# Substitutions in a minibinder against a DUF1844 domain-containing protein

The target is a DUF1844 domain-containing protein from Bacillales.

Target sequence, possibly a single domain: MTNTKDENLAKEHLLDFVGYVLTSTRGLYREPQSYGPMRMIDTLEKALMLLKEQGLEEESLDQIMGILRENRWKVTADPEAYALAIDEAIQHLVTVTLQEKD

Starting binder sequence: SSQELSPEEQEALALLLELIPQMSKESLKEVVEAKPDFKNRETLWQNVFEEFKDSASEEDLAKVYLIINNLSKEQFKKVIERIEKLASQ

Structure prediction before any mutation:
């Protein structure tokens, strides 16, 4: 971040994210356990969007986000399919991580 | 920004908009007053969940959660404007 306006915008978005995580965590105390995976994956997507906004773009992360979005609406309707989609995303990240030798 | 609402997102938004007029005025006022944006969204979600957890399915409420937390700030502002109107009646 190279100027005050960009710093303030980035700080605002970071604080929004922190606020989202804190309120989500607190909300889960009153919610069914089945909402935990949904809130965690939503948190991950928001974190990835924040990083992308800051200029950290990575094709593998876009692919992971695509997998998660494609299956988002299964979180309570088909928990097994949702869990398998998460496994697919994990394996993709493992593969990409092991291939990075630079 | 480059993506319009999917059919699932449109369904979830429609469900949210059907529930809002059924909420108490006290709940709606609490939402309007909750700042900043993350608190505004979580207050709306918590008030929807608490009011409808015994009458709506977990699946439907999960859809409402997702749309509340994934609308753009511009789209969510429109939802808040509707809530504000209802709270002031």
């Amino acid at each position: 971040m190279t100027n005050t306006k960009d710093e303030n915008l980035a700080k605002e978005h970071l604080l929004d994210f922190v606020g989202y995580v804190l309120t989500s965590t607190r909300g889960l105390y009153r919610e069914p356990q089945s909402y935990g995976p949904m809130r965690m994956i939503d948190t991950l997507e928001k974190a990835l969007m924040l990083l992308k906004e800051q200029g950290l773009e990575e094709e593998s992360l876009d692919q992971i986000m695509g997998i998660l979005r494609e299956n988002r609406w299964k979180v309570t309707a088909d928990p097994e399919a949702y869990a398998l989609a998460i496994d697919e995303a994990i394996q993709h990240l493992v593969t990409v991580t092991l291939q990075e030798k630079d | 920004s480059s993506q319009e609402l999917s059919p699932e997102e449109q369904e979830a938004l429609a469900l949210l908009l059907e529930l809002i007029p059924q909420m108490s005025k006290e709940s709606l006022k609490e939402v309007v007053e909750a700042k900043p944006d993350f608190k505004n969204r979580e207050t709306l979600w918590q008030n929807v969940f608490e009011e409808f957890k015994d009458s709506a399915s977990e699946e439907d409420l999960a859809k409402v959660y997702l749309i509340i937390n994934n609308l753009s700030k511009e789209q969510f502002k429109k939802v808040i404007e509707r809530i504000e109107k209802l709270a002031s009646q």

All structures and effects described here are predictions from a model, and none has been checked by experiment.

## Binder helices 3 and 4 and the surface around target R39

The first step, F49L+K53E, leaves computed binding about level, so the starting design remains the reference, the best design so far, on which each step is made and judged. In helix 3, binder F49 lies against target E31, P32 and Y35, whereas the smaller leucine reaches only E31. Binder position 53, in a loop, makes no lasting target contact with either charge.

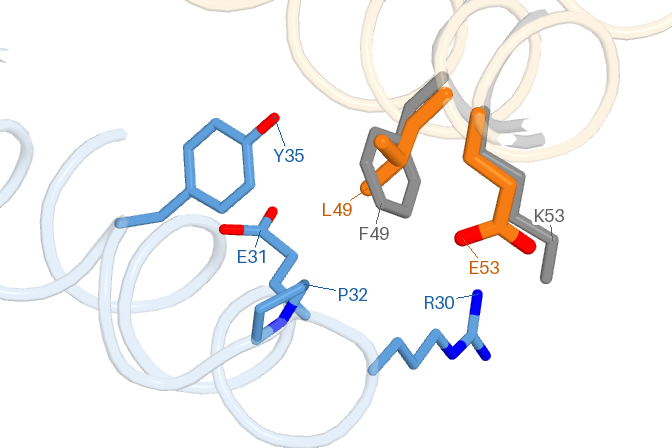
F49L+K53E, with old side chains in gray, new ones in orange, and target R30, E31, P32 and Y35 in blue. Here and below, any dashes link polar atoms that lie close in one sampled model; the text follows the consensus of the predictions, so the two can differ.

With Y65F, in helix 4, the modelled interface is about as good as before, and the reference stands. Removing the hydroxyl costs hydrogen bonds to target Y20 and R39, but the ring still rests on target M38 and R39. Those bonds appear dispensable in this setting.

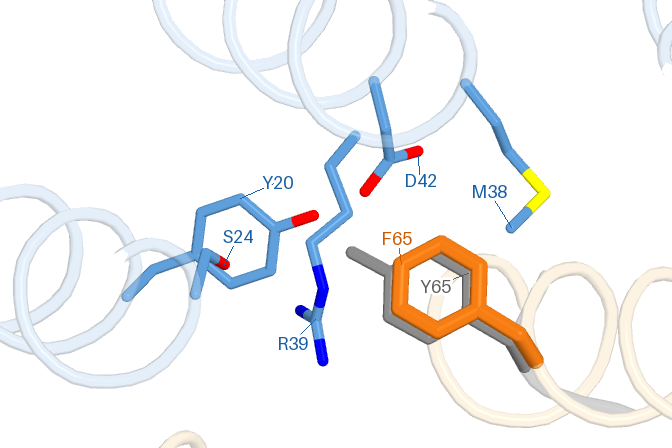
Y65F beside target Y20, S24, M38, R39 and D42.

W45Q+N70K sends computed binding down and is discarded. Binder W45 covers target E31 and Y35 and hydrogen-bonds to E31, while glutamine offers just a bond to target R39. In helix 4, binder N70 loses its bond to target D42, and the lysine sits near the like charge of target R72. Lost packing or repulsion could each be responsible.

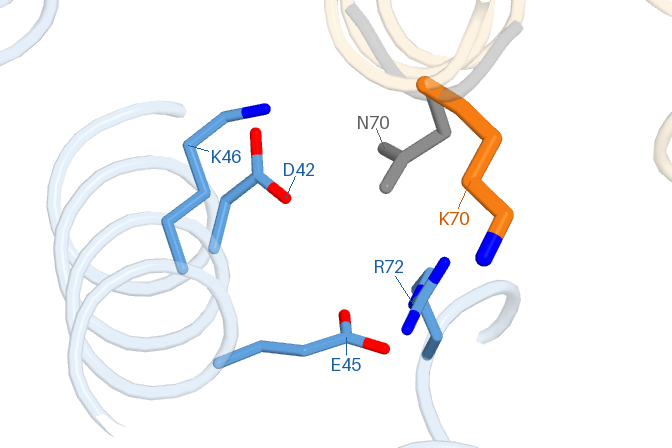
N70K among target D42, E45, K46 and R72.

Computed binding hardly moves with E50K, which is not kept. Neither side chain at this helix 3 position engages the target consistently.

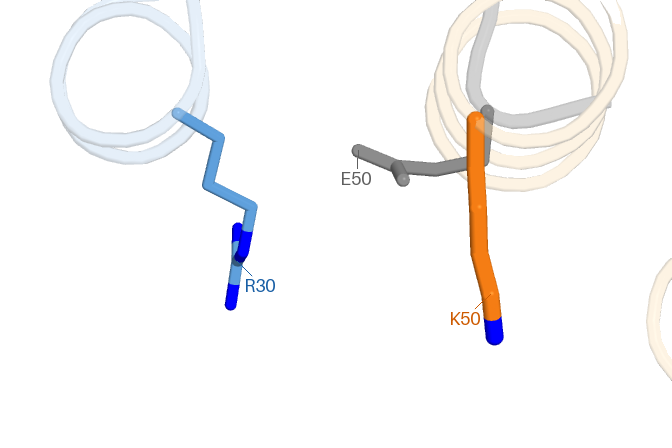
E50K and target R30.

After F38W+W45F+N70Q, the modelled interface neither improves nor deteriorates appreciably, and the reference is unchanged. The larger ring at binder position 38 adds target D16 to its contacts with G19 and T23. Binder F45 keeps target Y35 but loses E31, and Q70 hydrogen-bonds to target R72 in place of D42. Gains and losses may cancel.

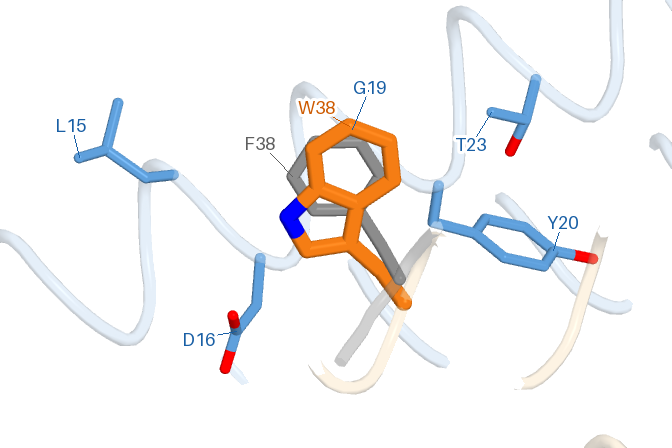
F38W near target L15, D16, G19, Y20 and T23.

Q46I+Y65R+N69G holds computed binding roughly steady and is set aside. Binder position 46 trades a hydrogen bond to target E31 for packing against G27 and R30. Binder R65 forms a salt bridge with target D42, perhaps offset by the nearby positive charge of target R39. Glycine at 69 gives up contact with target Y20 but keeps a backbone bond to K46.

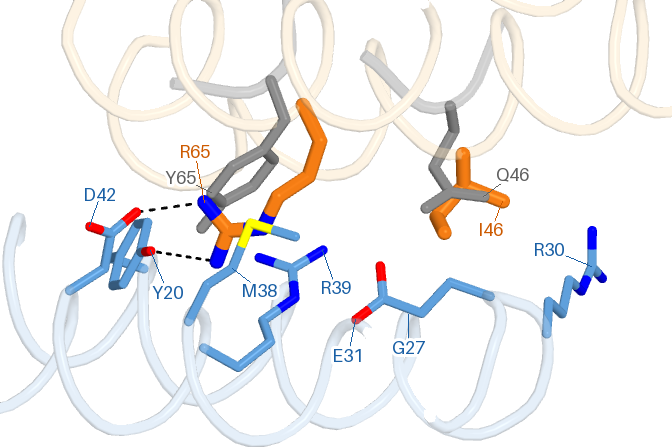
Q46I+Y65R with target Y20, G27, R30, E31, M38, R39 and D42.

The modelled interface improves with E42D+Y65F, which becomes the reference. Binder E42 forms a salt bridge with target R39 but lies close to the acidic E31; the shorter aspartate does neither and still touches target T23. Binder F65 keeps its packing on target M38 and R39. Since Y65F alone was neutral, E42D probably supplies the gain, by itself or together with F65, perhaps by easing repulsion.

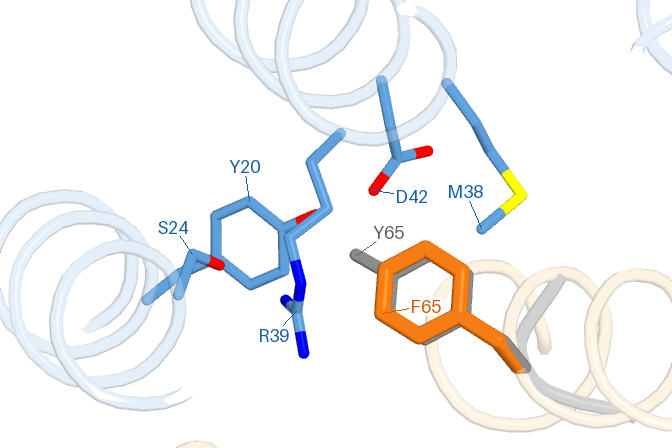
Y65F with target Y20, S24, M38, R39 and D42.

Computed binding goes down sharply with D42S+F65T, and the pair is dropped. Serine preserves the contact with target T23, but threonine exchanges the ring's packing on target M38 and R39 for a hydrogen bond to R39. Elsewhere, binder F38 leaves target G19 and T23, and W45 loses its bond to target E31. The missing ring is a plausible cause, although neither substitution is tested alone.

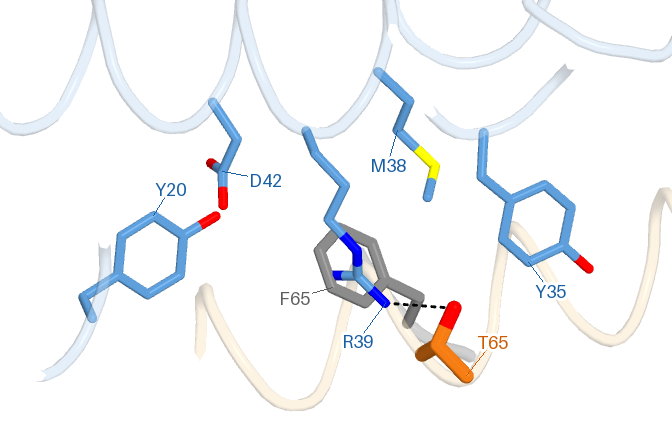
F65T beside target Y20, Y35, M38, R39 and D42.

## The start of helix 3 and the face of helix 4

K39L makes little difference to computed binding and is not adopted at this step. Near the start of helix 3, neither lysine nor leucine holds a persistent contact with the target.

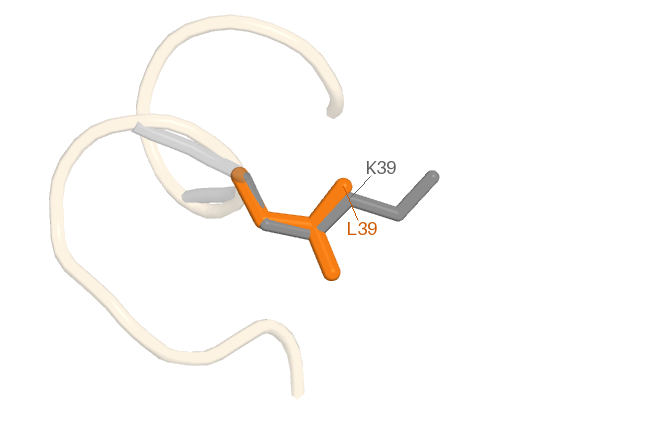
K39L, with no target residue near enough to draw.

With A62I+N70E, the modelled interface deteriorates severely, so the reference stays. Binder A62 sits against target Y35 and M38, with a backbone hydrogen bond to Y35. Isoleucine also reaches target T76 but loses that bond, suggesting that its branched side chain crowds the site. Binder position 70 swaps hydrogen bonds to target D42 and K46 for salt bridges to R69 and R72. Either change may disturb the fit, and the new salt bridges do not rescue it.

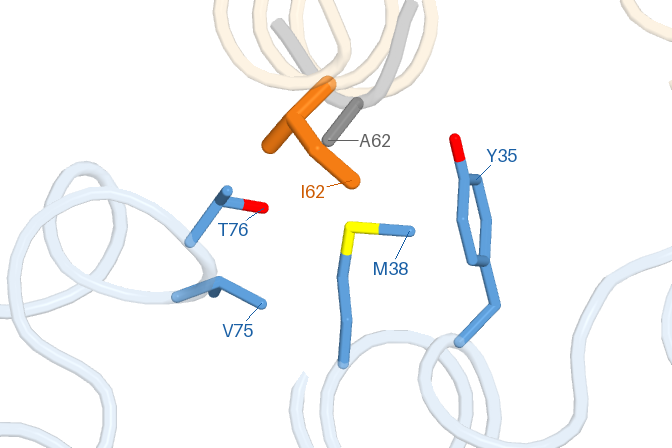
A62I against target Y35, M38, V75 and T76.

N40Q lowers computed binding and is rejected. Neither amide at this helix 3 position makes a stable target contact, so the contacts do not explain the loss.

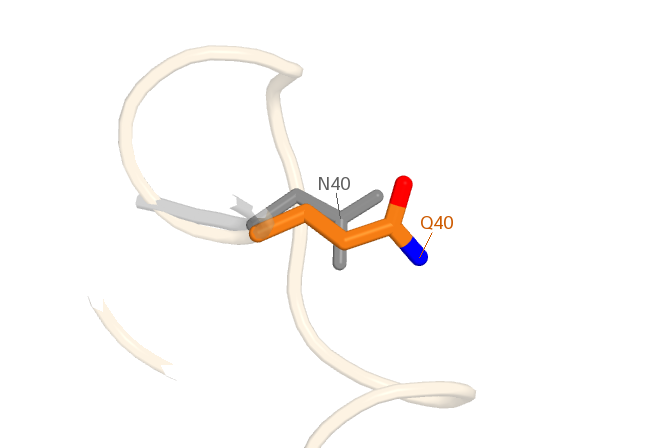
N40Q, with no target residue within drawing distance.

Computed binding goes up with E33S+P36G+F65Y, and all three substitutions enter the reference. Binder position 33, in helix 2, has no regular target contact, while G36 in the following loop just grazes target D16. The restored hydroxyl of binder Y65 bonds to target Y20 and D42. Binder F38 moves off target G19 and T23 toward F17, and both it and binder D37 gain backbone bonds to target D16. Replacing rigid proline with flexible glycine may permit this rearrangement, but no single substitution can be credited.

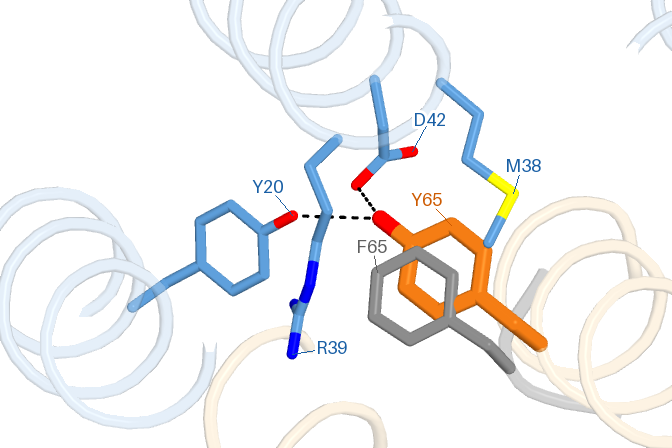
F65Y facing target Y20, M38, R39 and D42.

When K39L is tried on this reference, the modelled interface improves, and the substitution is carried forward. Binder K39 now lies against target D16; leucine keeps the backbone bond to D16 and settles on target G19 instead. A glycine in a helix leaves an exposed patch that a nonpolar side chain can cover. The earlier neutral result suggests that leucine helps only once this position reaches the target.

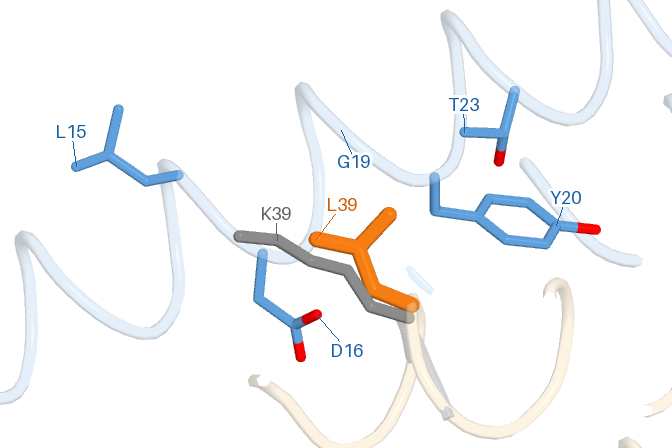
K39L near target L15, D16, G19, Y20 and T23.

## Outlying positions and the aromatic contacts of helix 3

E18K leaves computed binding essentially where it was and is not retained. This helix 1 position has no sustained target contact before or after the charge reversal.

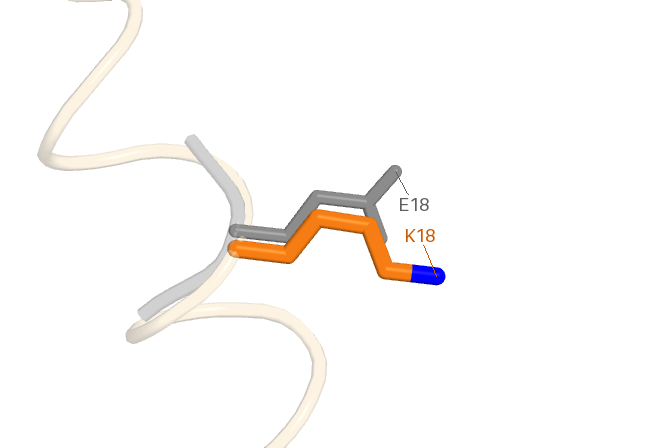
E18K, with no target residue close enough to show.

The modelled interface fares much the same with V48I, and the reference keeps its valine. Although position 48 belongs to helix 3, neither side chain settles against the target, so the added carbon probably has little to act on.

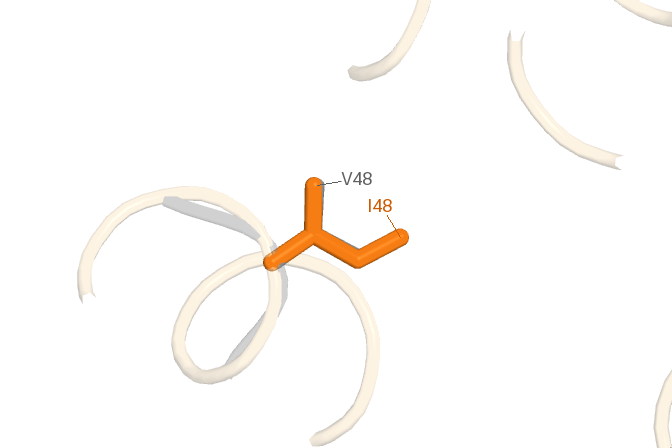
V48I, with no target residue in range to be drawn.

Q46Y+F49L+L66V brings computed binding down steeply and is discarded. Tyrosine at binder position 46 keeps a bond to the backbone of target T23 and lies on T23 and G27, but bonds to target R39 instead of R30. Binder F49 spans target R30, E31, P32 and Y35, whereas leucine merely brushes E31, and valine at 66 no longer reaches target M38. Reduced packing is a likely cause, though F49L was tolerated in the first step and cannot be blamed alone.

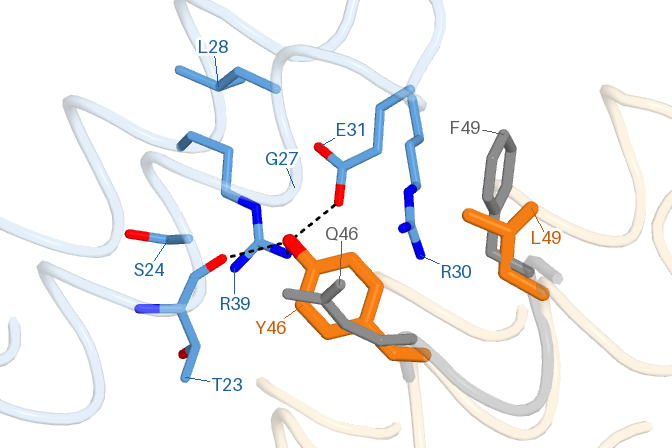
Q46Y+F49L with target T23, G27, R30, E31 and R39.

Under D37E+F38Y+K63A, the modelled interface deteriorates greatly, and the reference is retained. Binder positions 37 and 38 keep their backbone bonds to target D16. Tyrosine, however, loses the contacts of F38 with target M49 and L50, perhaps because a hydroxyl suits that nonpolar patch poorly. Alanine at 63 scarcely reaches target W73, against which the long lysine lay. Their separate contributions are unresolved.

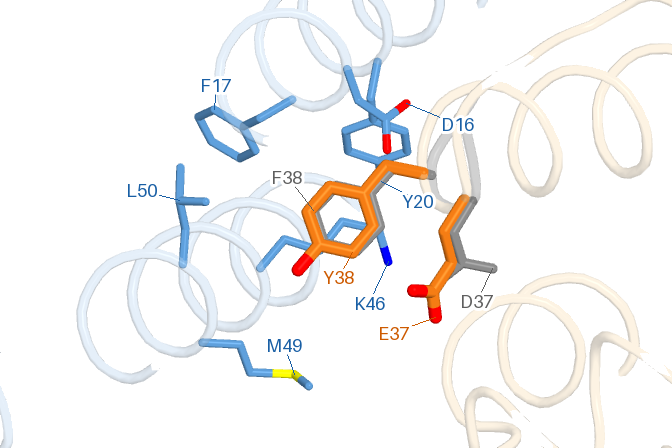
D37E+F38Y beside target D16, F17, Y20, K46, M49 and L50.

## The interface as a whole

The best design carries E33S+P36G+K39L+E42D, with position 65 returned to tyrosine, and its computed binding is far above that of the start.

Final binder sequence: SSQELSPEEQEALALLLELIPQMSKESLKEVVSAKGDFLNRDTLWQNVFEEFKDSASEEDLAKVYLIINNLSKEQFKKVIERIEKLASQ

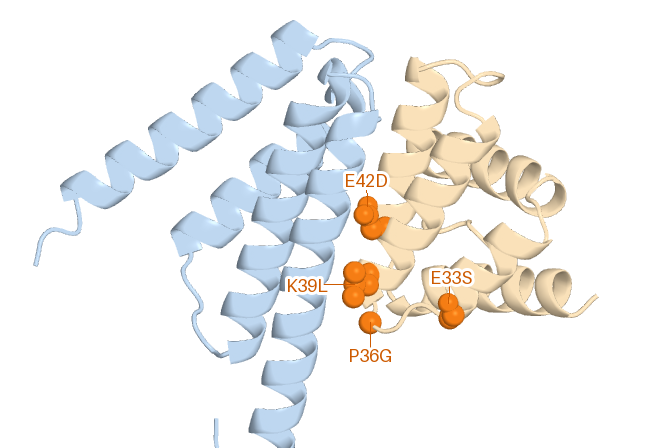
The final complex, with the target in pale blue, the binder in pale orange and side chains that differ from the start as orange spheres.

The predictions favor an interface carried by binder helices 3 and 4. At the start of helix 3, they favor backbone bonds to target D16, phenylalanine at 38 against target F17, Y20, M49 and L50, and leucine at 39 over target G19, an arrangement possibly helped by glycine at 36. The short acid is preferred to glutamate at 42; in the final model it bonds to target T23 and pairs with R39. Aromatic W45 and F49 of the binder cover target E31 and Y35, while polar Q46 bonds to target T23 and R30.

On helix 4, the favored pattern is a small alanine at 62, an aromatic ring at 65 on target M38 and R39, lysine at 63 and leucine at 66 against target W73, and a neutral amide at 70. The predictions argue against glutamine at 40. They also disfavor, on evidence from combined substitutions only, a charge at 70, bulk at 62, tyrosine at 38 or 46, shorter side chains at 63 and 66, and small polar replacements for the rings at 45 and 65.